Student: The target is a putative bacterial transcriptional regulator: MLIAEVSQKYDITADTLRYYERIGLIPPVNRNASGIRDYTEEDCNWVHFIKCMRNAGLSIEVLVGYVTMFQQGNSTIKARKELLIEQRSQLAEKIKEMQQTLERLDKKICNL

The starting design is a 63-residue minibinder: DDRPYEGLSPADARLARRLVRQYRRALRRGDRRRAYRVYDAAFNPPEIADAFVRAAEQVERAQ

Where do they meet?

Tutor: At a mostly helical site. The target offers Tyr19, Tyr20, Ile23, Ile60 and Val64 for packing, with the charged Asp15, Arg22, Arg54 and Glu61 nearby. Every structure and outcome here is computed, not measured.

Student: How is binding affected by changing binder Val53 to Glu?

Tutor: Very negatively, in the prediction. Val53, in helix 3, packs against the target's Asp15 and Tyr19, whereas the variant has no reliable bound arrangement. Putting a carboxylate beside Asp15 probably causes repulsion.

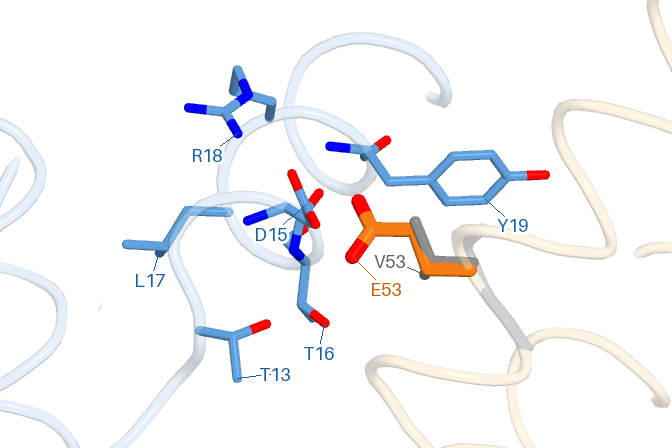
Val53 to Glu, overlaid on the earlier pose near target Asp15 and Tyr19, with the old side chain gray, the new one orange and target residues blue. Throughout, dashed lines are the polar contacts of just the one model drawn; the discussion ignores those that don't recur across predictions.

Student: What happens if I introduce Asp40 to Glu, Asp50 to Ser and Glu57 to Leu?

Tutor: Predicted binding drops sharply. In helix 2, Glu40 keeps the salt bridge to target Arg54 but loses a backbone hydrogen bond with it. In helix 3, Ser50 still hydrogen-bonds to target Thr13, while Leu57 trades a salt bridge with target Arg22 for packing. Binder Tyr39 also loses its hydrogen bond to target Tyr19. These polar losses may add up, but no replacement is isolated.

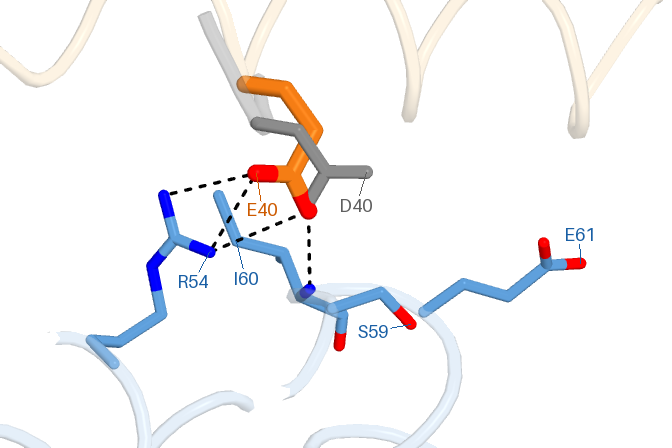
Asp40 to Glu, with target Arg54, Ser59, Ile60 and Glu61.

Student: Is the binder improved by Tyr36 to Trp, Tyr39 to Ser and Arg54 to Lys?

Tutor: It appears not; modelled binding worsens. In helix 2, Trp36 keeps tyrosine's contacts with target Ile60, Glu61 and Val64. Ser39 still hydrogen-bonds to target Tyr19 but gives up the ring's packing on Tyr19, Ile23 and Ile60. In helix 3, Lys54 touches target Asp15 without arginine's salt bridge. The lost packing could matter, though the three effects are entangled.

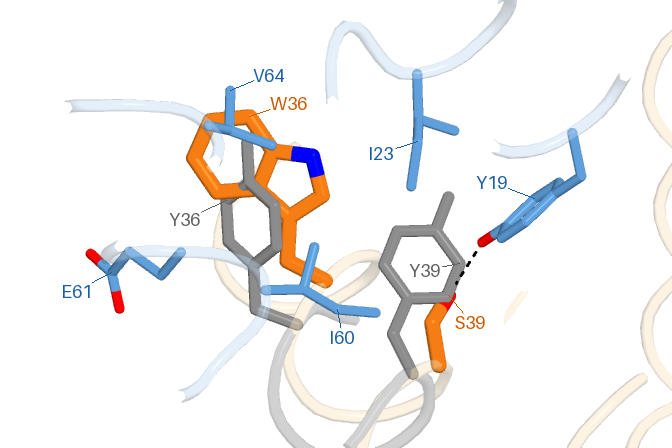
Tyr36 to Trp and Tyr39 to Ser, with target Tyr19, Ile23, Ile60, Glu61 and Val64.

Student: Predict the consequence of Phe43 to Ala, Asp50 to Ser and Ala56 to Gly.

Tutor: Probably much weaker engagement, with no dependable pose. Phe43 reaches from a binder loop to target Tyr19, Tyr20, Ile23 and Ile60, a hydrophobic patch that alanine could hardly cover. Asp50 ordinarily hydrogen-bonds to target Thr13, and Ala56 only grazes Tyr19, although glycine might loosen helix 3. Any of the three could contribute.

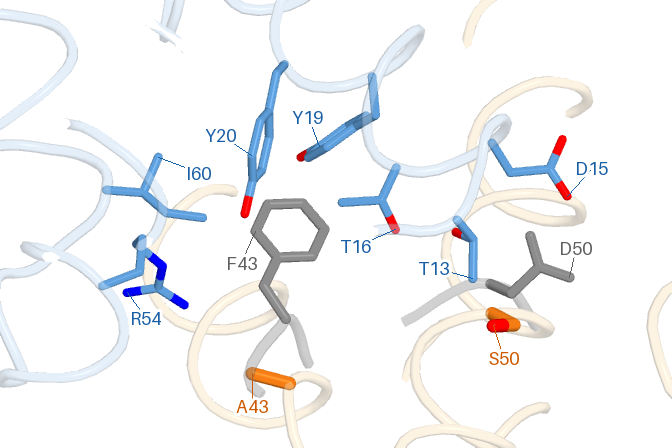
Phe43 to Ala and Asp50 to Ser, with target residues including Thr13, Tyr19, Tyr20 and Ile60.

Student: Does Tyr36 to Arg make the binder stick better?

Tutor: No, predicted binding is far worse, and the complex becomes uncertain. Arginine might seem a partner for target Glu61, but tyrosine also rests against Ile60 and Val64. A flexible, charged chain probably suits that nonpolar surface poorly.

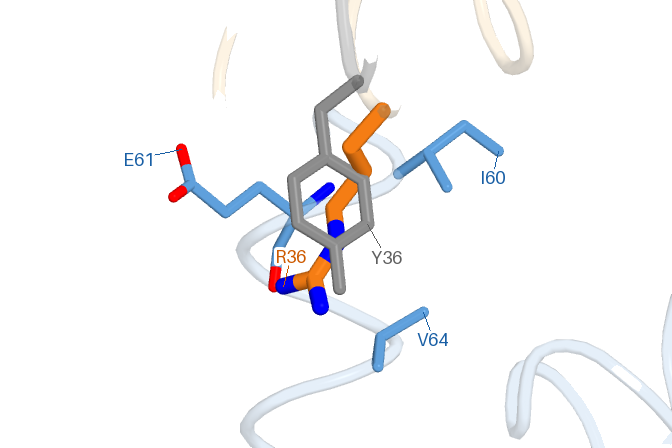
Tyr36 to Arg, overlaid on the earlier pose beside target Ile60, Glu61 and Val64.

Student: Tighter or looser after Tyr36 to Ile, Tyr39 to Phe and Asp50 to Gln?

Tutor: Much looser, by prediction, with no convincing placement on the target. Isoleucine lacks the ring that lies against target Ile60 and Val64, and phenylalanine lacks the hydroxyl for bonding to target Tyr19. Glutamine removes a charge near target Asp15 but may disturb the bond to Thr13. Their shares cannot be separated.

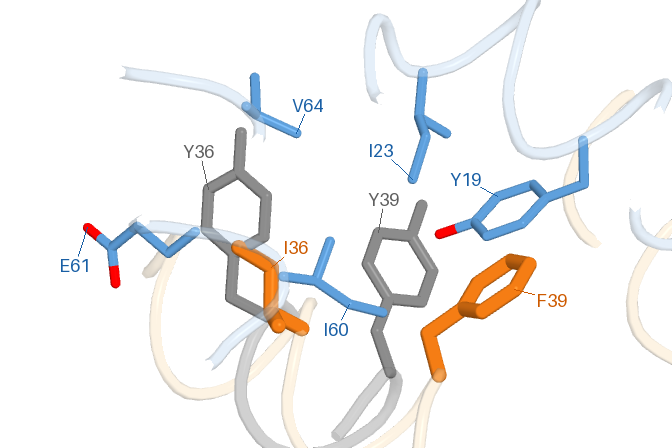
Tyr36 to Ile and Tyr39 to Phe, with target Tyr19, Ile23, Ile60, Glu61 and Val64.

Student: How is binding affected by Phe43 to Met, Arg54 to His and Glu60 to Asp?

Tutor: Very negatively in the model, which finds no trustworthy pose. Methionine is hydrophobic but lacks Phe43's flat ring, and histidine, mostly neutral, is a poor substitute in the salt bridge to target Asp15. Binder Glu60, in helix 3, reaches target Tyr19 and Arg22, where aspartate may fall short. Each is a possible cause.

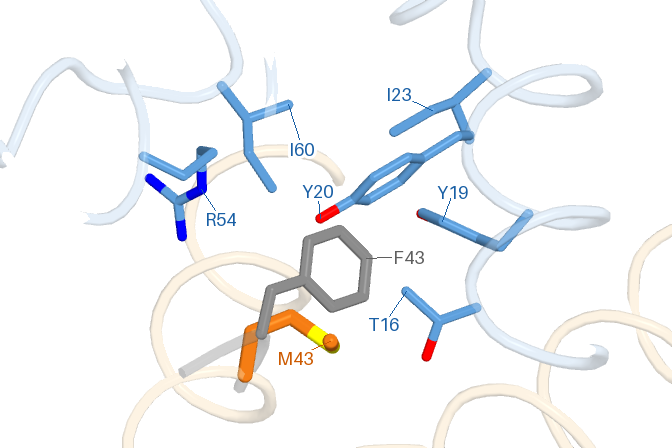
Phe43 to Met, with target residues including Tyr19, Tyr20, Ile23 and Ile60.

Student: What happens with Tyr36 to Trp alone?

Tutor: Predicted binding decreases. Tryptophan packs on the same target residues, Ile60, Glu61 and Val64, and binder Val53 and Glu60 even gain packing elsewhere. The contacts don't explain the decline; perhaps the larger ring fits less well.

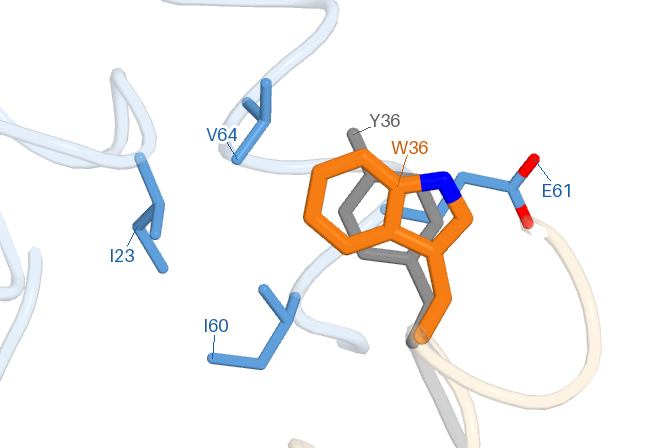
Tyr36 to Trp, with target Ile23, Ile60, Glu61 and Val64.

Student: Is the binder improved by Tyr36 to Phe, Arg54 to Glu and Glu60 to Lys?

Tutor: It appears not; predicted binding worsens greatly, leaving no credible complex. The charge reversals would set binder Glu54 against target Asp15, and binder Lys60 against target Arg22, turning salt bridges into likely repulsions. Phe36 loses only a hydroxyl, and its own effect remains unknown.

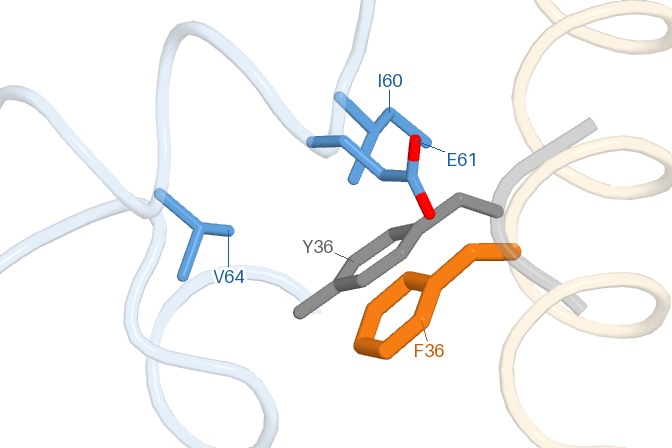
Tyr36 to Phe, with target Ile60, Glu61 and Val64.

Student: What would Leu27 to Tyr do to engagement?

Tutor: Probably strengthen it. Neither residue at this helix 1 position makes lasting contact with the target. Elsewhere, binder Arg33 gains a salt bridge to target Glu61, and binder Val53 packs on target Thr16. The benefit seems indirect, perhaps through how the helices sit. This becomes the best design so far, and Tyr27 carries forward.

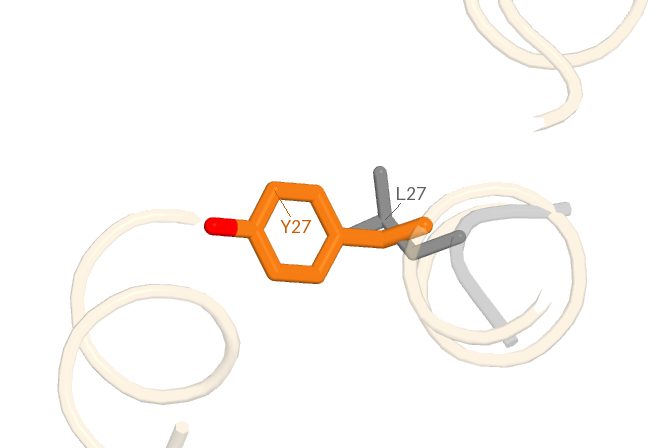
Leu27 to Tyr, with no target residue close enough to be drawn.

Student: Does adding Tyr23 to Phe, Ala35 to Ile and Pro45 to Arg make it stick better?

Tutor: Yes, modelled binding improves. Phe23, in helix 1, gives up tyrosine's hydrogen bond to target Tyr19 and merely brushes it. Positions 35, in helix 2, and 45, in the loop, have no steady target contact before or after, and binder Phe43 stops packing on target Ile23. The contacts don't account for the gain. All three replacements join the best design so far.

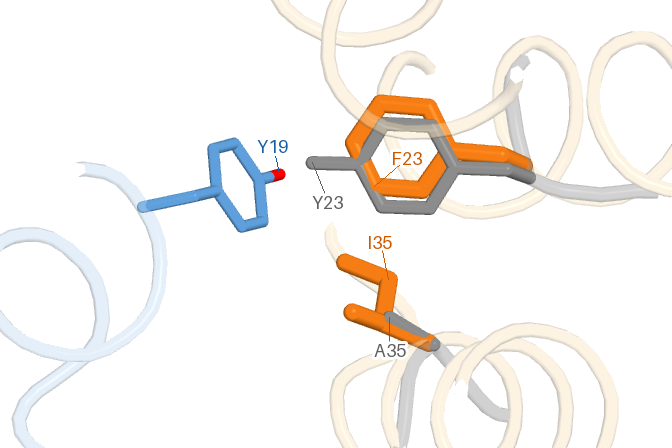
Tyr23 to Phe and Ala35 to Ile, with target Tyr19.

Student: Tighter or looser after Arg33 to Ile, Val53 to Ala and Ala56 to Ser?

Tutor: Far looser than the best design so far, the prediction says. Ile33, in helix 2, loses the salt bridge to target Glu61. Ala53 keeps target Tyr19 but leaves Asp15, gaining a backbone hydrogen bond with Arg22, while Ser56 swaps packing on Tyr19 for a hydrogen bond. Binder Tyr39 and Asp40 each lose hydrogen bonding, and Phe43 leaves target Tyr20. The new contacts apparently cannot make up for that disturbance.

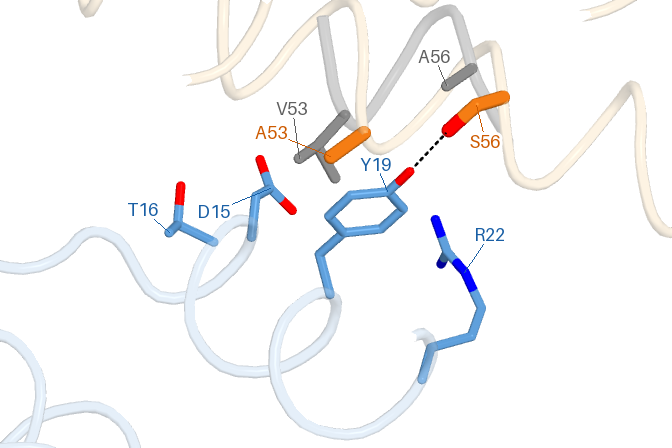
Val53 to Ala and Ala56 to Ser, with target Asp15, Thr16, Tyr19 and Arg22.

Student: How is binding affected by binder Arg54 to Lys alone?

Tutor: Positively, in the prediction. In the best design so far, Arg54 has only a glancing contact with target Asp15, whereas lysine forms a salt bridge, plausibly explaining the gain. It made no such bridge in the earlier combination with Trp36 and Ser39, so context seems to matter. Lys54 carries forward.

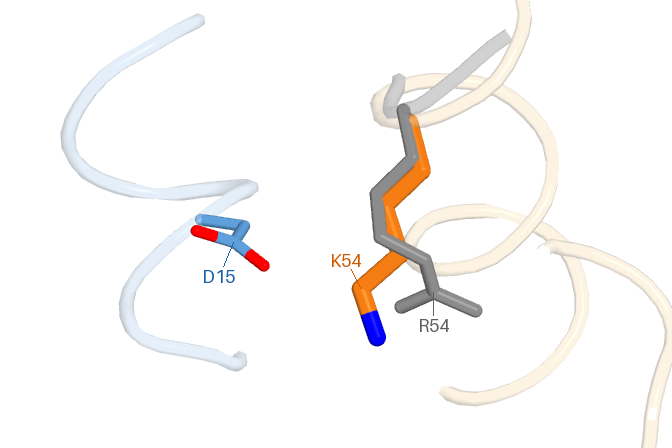
Binder Arg54 to Lys, with target Asp15.

Student: What happens if I introduce Tyr36 to His, Tyr39 to Val and Glu60 to Leu?

Tutor: Expected binding falls steeply, and no pose is well supported. Histidine offers a smaller, more polar ring to target Ile60 and Val64. Valine cannot reproduce Tyr39's hydrogen bond to target Tyr19, nor leucine Glu60's bonds to Tyr19 and Arg22. The blame may be shared.

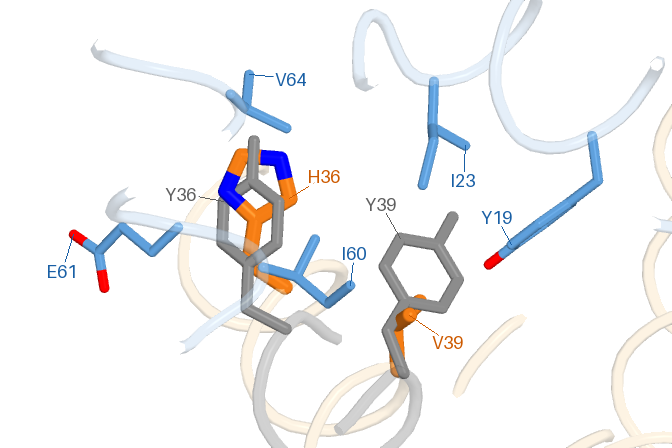
Tyr36 to His and Tyr39 to Val, with target Tyr19, Ile23, Ile60, Glu61 and Val64.

Student: Is the binder improved by Glu57 to Ala?

Tutor: It appears not; predicted binding is about unchanged. Alanine loses the packing on target Tyr19 and the salt bridge to Arg22, while binder Val53, Lys54 and Ala56 pick up packing. That may compensate, and binder Glu60 still pairs with Arg22. The best design so far keeps Glu57.

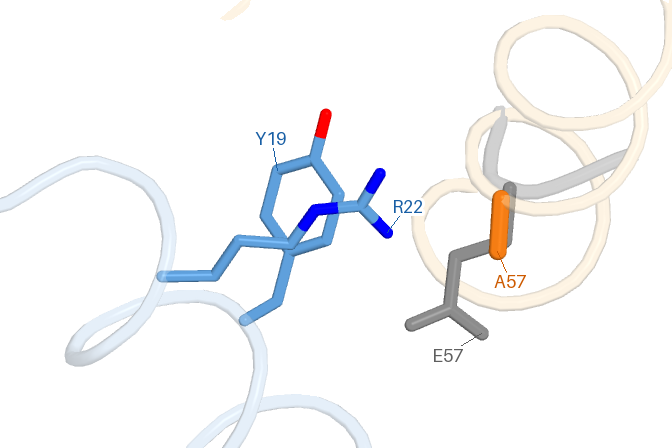
Glu57 to Ala, with target Tyr19 and Arg22.

Student: Predict the consequence of Phe23 to Tyr, Phe43 to Arg and Ala56 to Val.

Tutor: Probably far weaker engagement, with no reliable bound structure. Binder Phe23 and Ala56 only skim target Tyr19, while Phe43 packs on Tyr19, Tyr20 and Ile60. Burying arginine's charge there is a likely problem, though the other replacements may contribute.

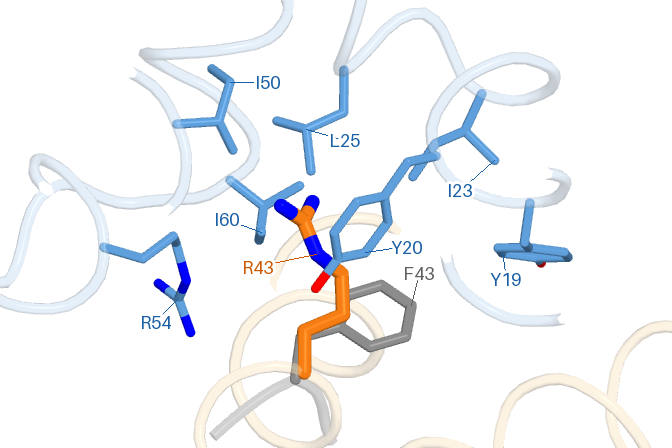
Phe43 to Arg, overlaid on the earlier pose among target residues including Tyr19, Tyr20, Ile23 and Ile60.

Student: Which design is best overall?

Tutor: The one with Tyr23 to Phe, Leu27 to Tyr, Ala35 to Ile, Pro45 to Arg and Arg54 to Lys. Its predicted binding is far better than the start's, and its interface is modelled with confidence: DDRPYEGLSPADARLARRLVRQFRRAYRRGDRRRIYRVYDAAFNRPEIADAFVKAAEQVERAQ

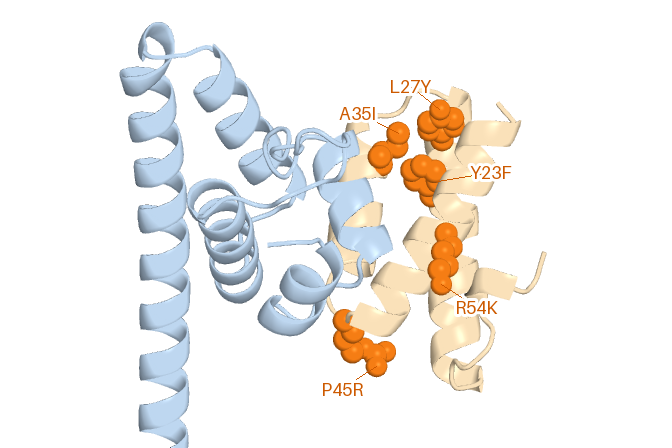
The final complex, with the target pale blue, the binder pale orange and side chains that differ from the start as orange spheres.

Student: What does this target want from a binder?

Tutor: The predictions favor an aromatic core: binder Tyr36 against target Ile60 and Val64, Tyr39 packing on and hydrogen-bonding to target Tyr19, and Phe43 against target Tyr19, Tyr20 and Ile60. Only position 36 is changed in isolation, and there tyrosine beats tryptophan and arginine.

Around that core they favor a small nonpolar Val53 and complementary charges: binder Lys54 with target Asp15, Asp40 with target Arg54, Glu60 with target Arg22, and Arg33 with target Glu61. Binder Asp50 hydrogen-bonds to target Thr13, while the Glu57 salt bridge looks dispensable. Positions away from the interface can help too, as Tyr27 suggests.

They argue against adding acidic side chains beside target Asp15, reversing the paired charges, or trading the core rings for small or charged residues.